Designing a nanobody against a DUF4279 domain-containing protein

Target, a DUF4279 domain-containing protein: MYPYDYRISLVVQHPVCSSADIAARLGLERGFFRDVGTDLLDGDGHLIRVHGFTRVSFELAAGKDGWLMDAWPQVVEILQARLGVIQALNQEGAEIGLRIAVFGKQAWAGFVLDDALVKLMADLRLGFHVETYFPDPPADPGTDDDA

Starting nanobody, numbered sequentially along its chain: QVQLQESGGGLVQAGGSLRLSCAASERTDDIYAIGWFRQGPGKEREFAAAIRLSSGRTYYADSVKGRFTISRDNDKNTVYLQMNSLKPDDTAVYYCAADLFLLGNNIDNDDLYEYWGQGTQVTVSS

All structures and outcomes here are computed, and none has been measured.

1. Problem: Does the binder change D29Y make the association less stable? Solution: No, predicted stability is about the same. In CDR1, D29 only grazes target F32, and the tyrosine finds no lasting partner, so little seems to be at stake. Binder L100 loses its backbone hydrogen bond to target R99 at no evident cost. The starting nanobody remains the working design.

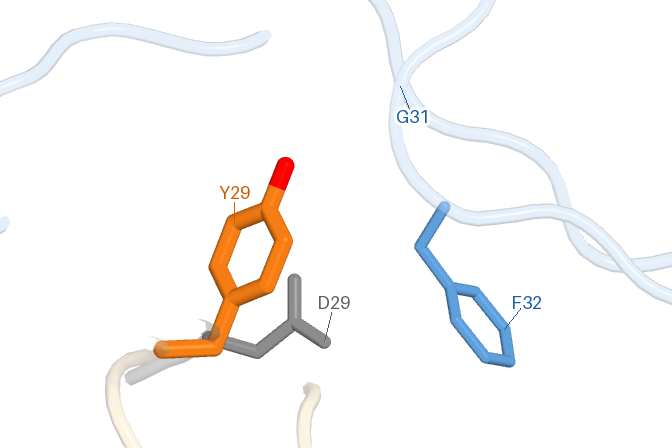
D29Y near target G31 and F32, with the old side chain gray, the new one orange and target residues blue. These views use one predicted model apiece and draw its polar contacts as dashes; the text goes by what most predictions agree on, which may be fewer bonds.

2. Problem: Should L100A go into the affinity-maturation round? Solution: No, it is predicted to undermine binding severely. In CDR3, L100 rests against target F32 and hydrogen-bonds through its backbone to target R99. With alanine, the binder cannot be placed reliably. A methyl group is probably too small to cover the aromatic ring, and the leucine stays.

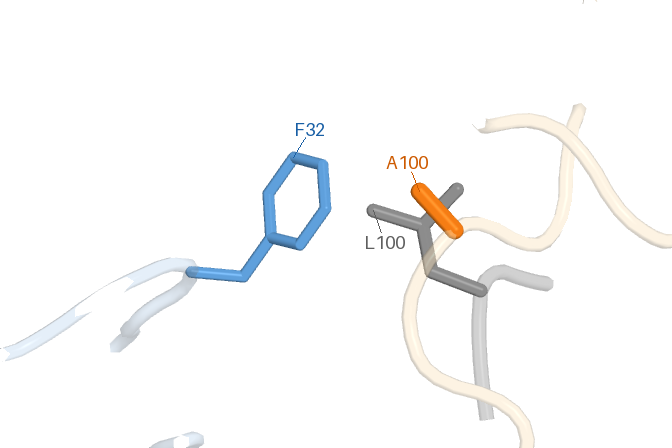
L100A beside target F32.

3. Problem: How does a candidate with S54A, G56T and L112W compare with the working design? Solution: It is predicted to underperform badly and is dropped. Alanine cannot make the hydroxyl hydrogen bond from binder S54 to target E131, and tryptophan adds bulk where L112 meets target F53. Binder G56 has no regular partner. No dependable binding mode emerges, so the blame cannot be assigned.

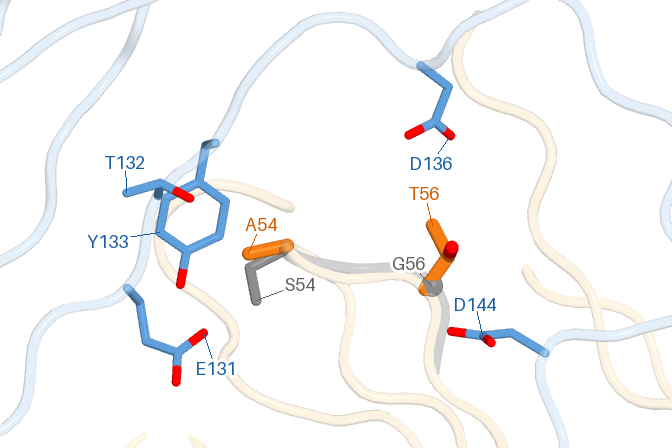
S54A and G56T laid onto the earlier design's pose, near target E131, Y133 and D136.

4. Problem: Could D29Y, L100V, L102A and E114D weaken the interaction? Solution: Unlikely; they are predicted to strengthen it, and this becomes the working design. Binder V100 and A102 retain contact with target F32 and H129 respectively, while Y29 brushes target R7. Where E114 met target F32 and R55, the shorter D114 forms salt bridges with target R49 and R55 and hydrogen bonds with target R34 and H51. The binder shifts, bringing its N-terminus onto the target and losing salt bridges from its D99 and D110. Aspartate may suit this basic patch, but its effect is not isolated.

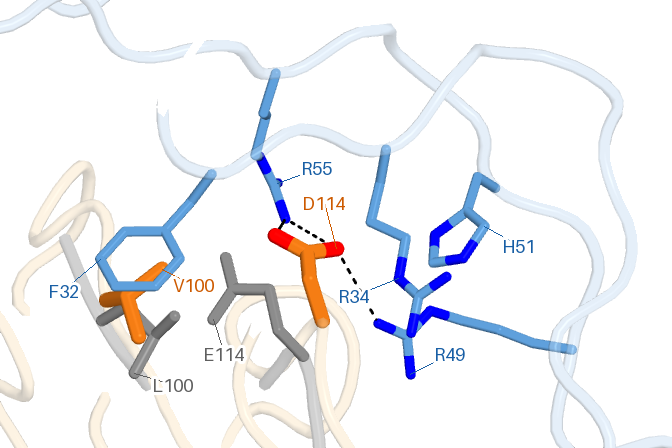
E114D and L100V among target F32, R34, R49, H51 and R55.

5. Problem: If we make T28L, I31A, V100A and Y115F, do we lose affinity? Solution: Yes, predicted affinity falls sharply, and none is kept. Binder F115 still touches target F32 but lacks the tyrosine's contact with target R34 and hydrogen bond to the target F33 backbone. Binder position 31 loses its backbone bond to target Y133, and position 28 stays unengaged. A100 reaches target F32 with less nonpolar surface, which may contribute, as L100A suggests.

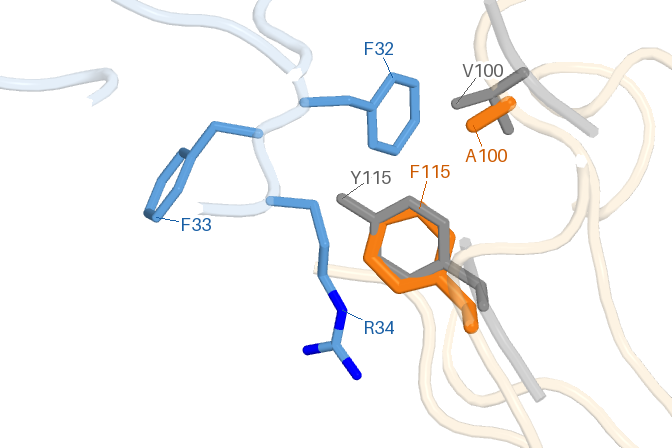
Y115F and V100A beside target F32, F33 and R34.

6. Problem: Would you expect L53Y, L112R and D114E to destabilise the complex? Solution: Yes, the modelled complex is less stable, so the working design stands. Binder E114 keeps both salt bridges but loses target H51. R112 puts a positive charge near target R55, which may be unfavorable, and Y53 gives up a faint contact with target Y133. The salt bridge from binder R72 to target D136 also disappears. Any of these could contribute.

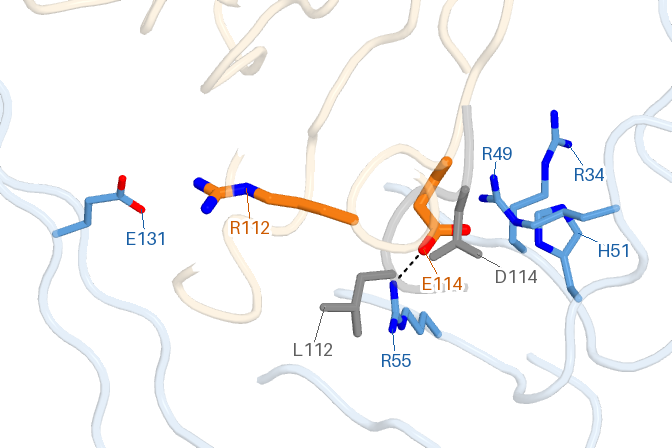
D114E and L112R with target R34, R49, H51 and R55.

7. Problem: Do A102V, D110T, Y113A and D114S make the association less stable? Solution: Yes, it is predicted to be far less stable, and the candidate is discarded. Beforehand, binder A102 touches target H129, the backbones of D110 and Y113 bond to target R49, and D114 pairs with target R49 and R55. The candidate has no trustworthy placement, though removing two acids beside a basic patch is a plausible cause.

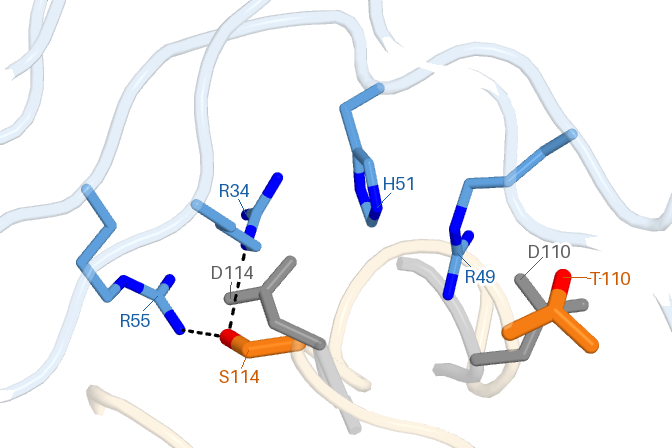
D114S and D110T near target R34, R49, H51 and R55.

8. Problem: Should A102Q, D110Y, D111N and Y115R go into the affinity-maturation round? Solution: No, they are expected to undermine binding heavily. They remove two acids near target R49, including its salt-bridge partner, binder D111. They also enlarge the residue facing target H129 and replace a ring lying on target F32 and R34 with a cation. Charge mismatch may be responsible, but the new contacts cannot be modelled reliably.

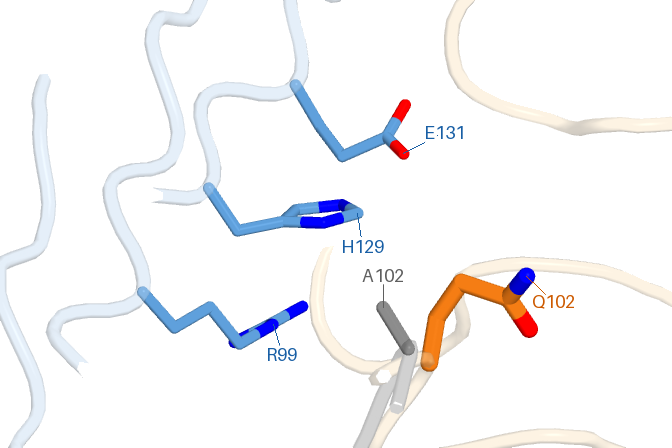
A102Q near target R99, H129 and E131.

9. Problem: How does D111Q compare with the working design? Solution: It is predicted to match it and is not adopted. Glutamine loses the salt bridge to target R49 but keeps the backbone hydrogen bond to target R55. A new salt bridge between binder R52 and target E131 may compensate. This one charge appears dispensable while the neighboring acids remain.

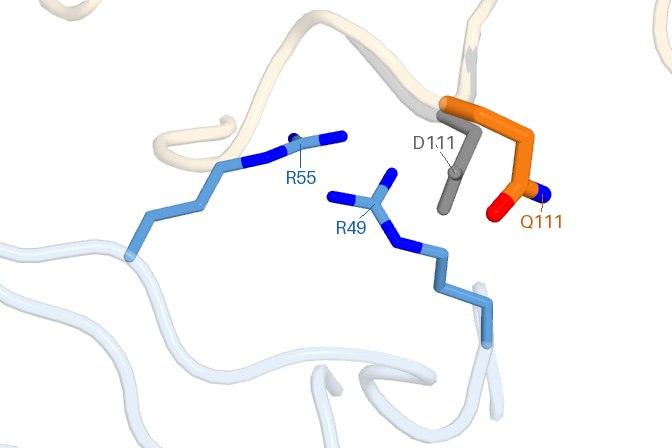
D111Q beside target R49 and R55.

10. Problem: Could Y29D, Y32D, S54R and Y115W weaken the interaction? Solution: Yes, the predicted weakening is large, and all are rejected. Binder Y32 and S54 both contact target E131, which aspartate might repel and arginine might crowd. Tryptophan alters the ring that fits against target F32 and R34. Binder position 29 mattered little on its own earlier. Without a credible bound structure, these explanations remain tentative.

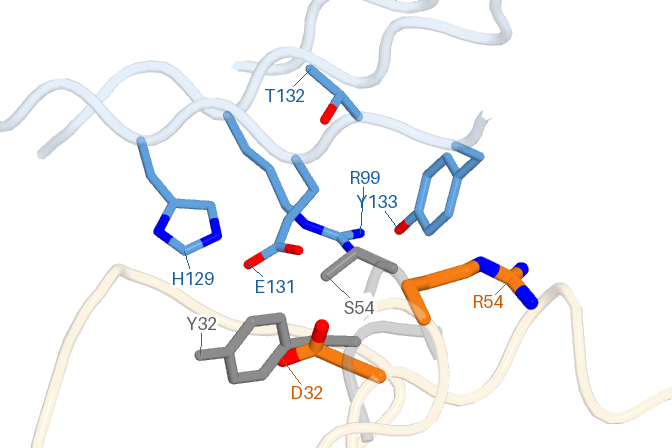
S54R and Y32D near target R99, E131 and Y133.

11. Problem: If we make D30Y, V100I and L103E, do we lose affinity? Solution: Yes, computed affinity falls, and the working design is unchanged. Binder position 30 trades a salt bridge with target R99 for contacts with target R7 and S9, while I100 stays on target F32. E103 gains a salt bridge to target R55 but loses the leucine's packing against target V11 and Q13. The new contacts apparently do not repay the losses.

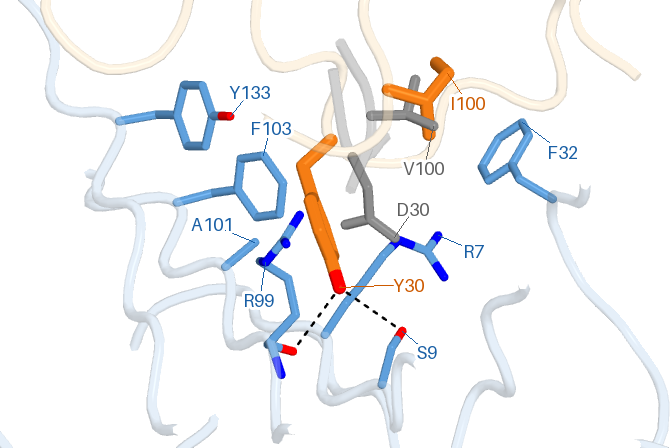
D30Y and V100I with target R7, S9, F32 and R99.

12. Problem: Would you expect I31V to destabilise the complex? Solution: No, modelled stability stays about level. The backbone hydrogen bond to target Y133 fades to a light touch, while binder R52 gains a salt bridge to target E131. The slightly smaller side chain seems tolerated, but it is not carried forward.

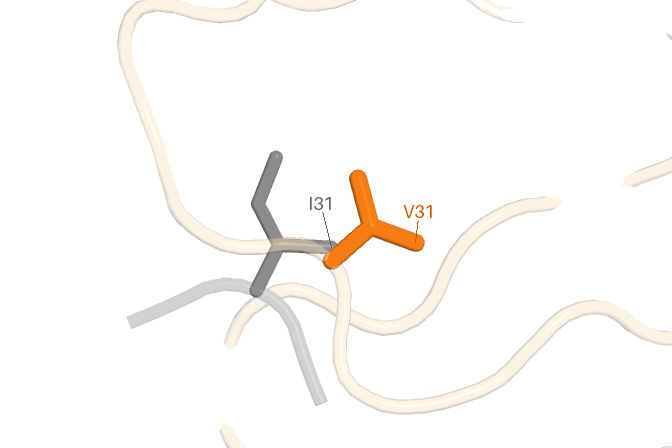
I31V, with no target residue close enough to be drawn.

13. Problem: Does L103Y make the association less stable? Solution: No, predicted stability is similar, and leucine is retained. Tyrosine keeps target V11, leaves Q13, reaches target G97 and H129, and hydrogen-bonds to the target I96 backbone. The binder shifts, gaining contacts through its D99 and F101 while losing others at its N-terminus. The site seems to accept a large ring, with gains and losses roughly cancelling.

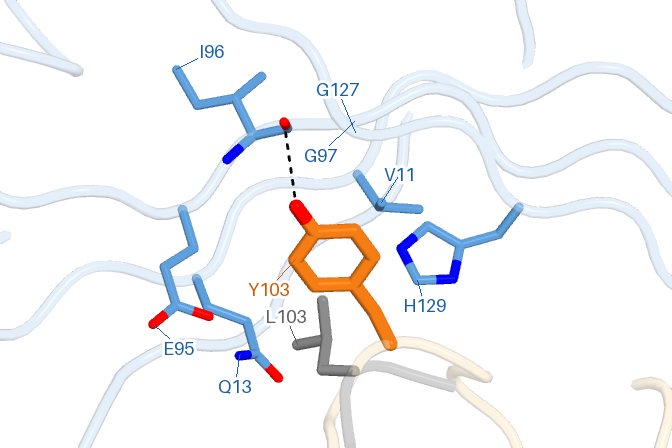
L103Y among target V11, Q13, I96, G97 and H129.

14. Problem: Should L112Y go into the affinity-maturation round? Solution: Yes, it is predicted to boost binding and joins the working design. At this stage L112 only skims target R55, whereas tyrosine lies against target F53 and R55 and makes a backbone hydrogen bond to the latter. Binder R52 and D99 gain salt bridges to target E131 and R55 respectively. A flat ring plausibly suits both phenyl and guanidinium neighbors. Tryptophan may have been too bulky in candidate 3, or the accompanying changes may have caused that loss.

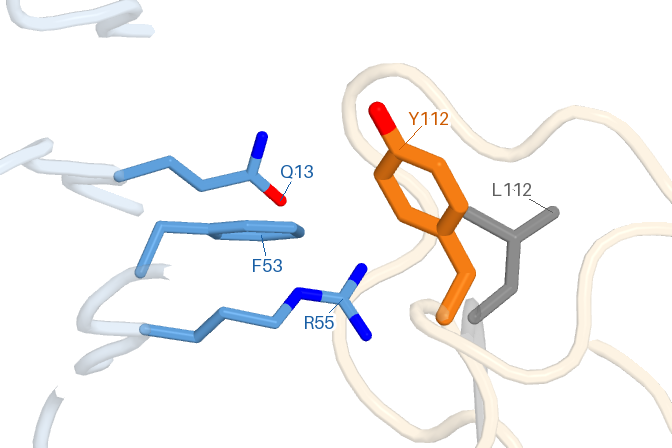
L112Y beside target Q13, F53 and R55.

15. Problem: How does a candidate with S54W, F101Y and D111L compare with the working design? Solution: It is predicted to fall far short and is set aside. W54 spreads over more of the target, including R99, A101 and F103, but loses the serine's hydrogen bond to target E131. L111 forfeits the salt bridge to target R49, while Y101 keeps much of the old packing. Lost polar pairings may outweigh the added surface, although no change is isolated.

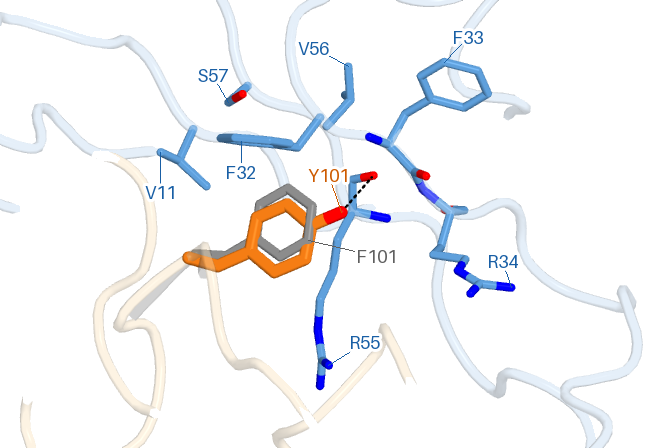
F101Y among target V11, F32, F33, R55 and S57.

16. Problem: Could R52T, D99E and N106I weaken the interaction? Solution: Unlikely; the computed interaction is stronger, and all three enter the working design. Binder E99 preserves the salt bridge to target R55, T52 loses the one to target E131, and position 106 has no consistent partner before or after. Binder F101 moves from target R55 to R99, and binder D114 gains target F32. These contacts do not clearly explain the gain.

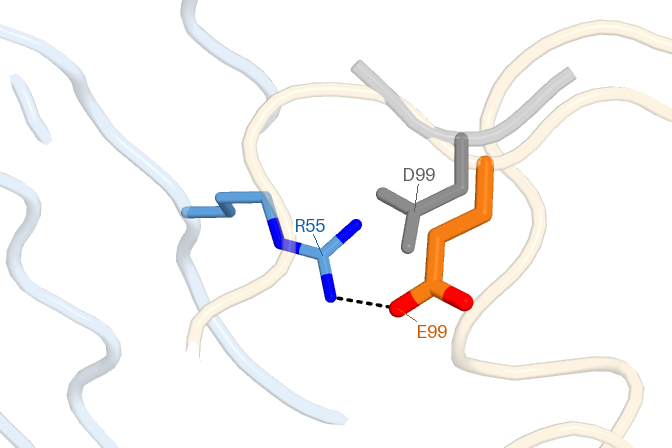
D99E beside target R55.

17. Problem: If we make I107F, do we lose affinity? Solution: No, predicted affinity is kept, though the change is not taken up. Neither side chain engages the target steadily, which probably explains the indifference. Contacts rearrange elsewhere, with binder S54 losing its hydrogen bond to target E131 and binder V100 gaining a backbone bond to target R99.

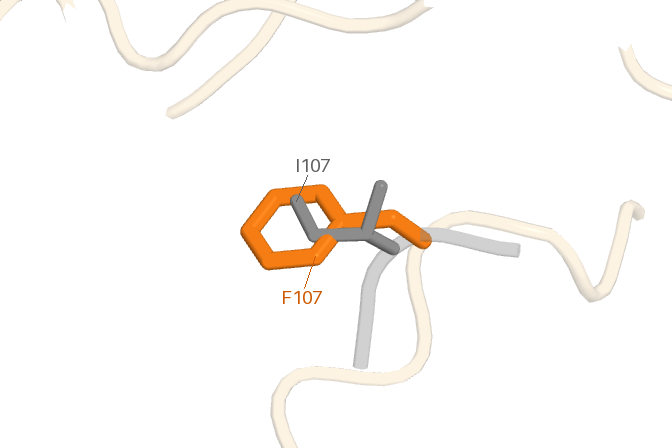
I107F, with no target residue near enough to show.

18. Problem: Would you expect Y29I, F101Y, Y112F and Y115V to destabilise the complex? Solution: No, predicted stability is about the same, and the working design stays. F112 preserves the contacts with target F53 and R55, suggesting that the ring matters more than the hydroxyl. Y101 keeps its partners and adds target S9, V115 loses target F32, and I29 grazes target R7 and F32. Opposing effects could be cancelling.

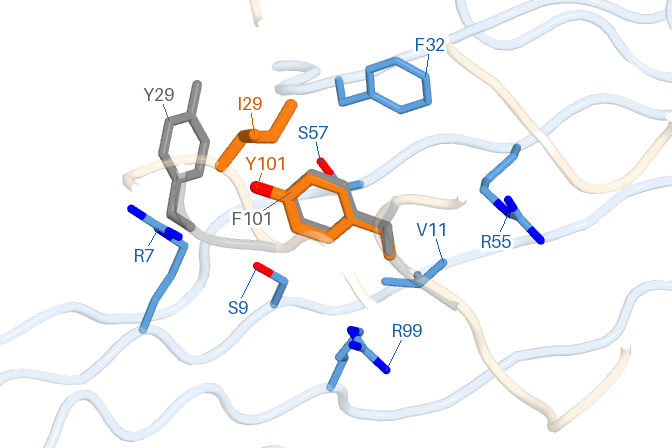
F101Y and Y29I with target R7, S9, V11, F32 and R99.

The best design is candidate 16, which carries D29Y, R52T, D99E, L100V, L102A, N106I, L112Y and E114D. It is predicted to bind far better than the starting nanobody, and its interface is modelled with confidence.

Final nanobody: QVQLQESGGGLVQAGGSLRLSCAASERTYDIYAIGWFRQGPGKEREFAAAITLSSGRTYYADSVKGRFTISRDNDKNTVYLQMNSLKPDDTAVYYCAAEVFALGNIIDNDDYYDYWGQGTQVTVSS

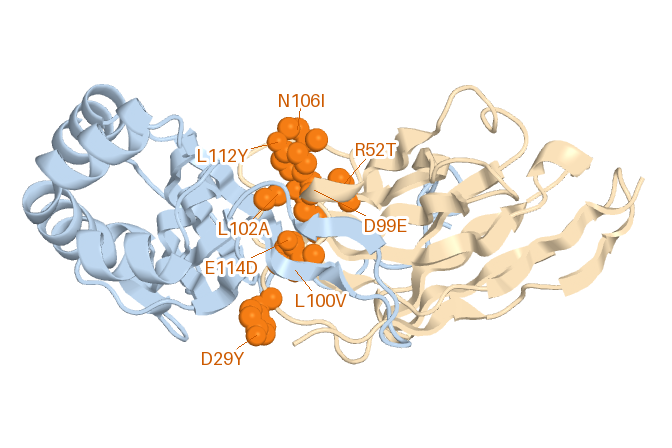
The whole final complex, with the target pale blue, the binder pale orange and side chains that differ from the start as orange spheres.

The predictions favor a CDR3 that combines nonpolar packing with negative charge. Binder position 100 does well with valine or leucine against target F32. Position 101 holds an aromatic ring against target V11, F32 and S57, and position 103 accepts leucine or tyrosine near target V11. At position 112, tyrosine against target F53 gives the only gain traced to a single change, and phenylalanine appears to be a workable substitute.

Acids at binder positions 99, 110, 111 and 114 complement target R34, R49 and R55, although glutamine is tolerated at 111. Outside CDR3, the models favor keeping binder D30 opposite target R99, and binder Y32 and the small, polar S54 beside target E131. Framework residues R45, Y95 and W116 cover target I48, but they are untested.

The predictions argue most directly against alanine at binder position 100. On the weaker evidence of combined changes, they also discourage removing several CDR3 acids together, placing arginine near the target's basic patch, putting an acid at position 103, and replacing S54.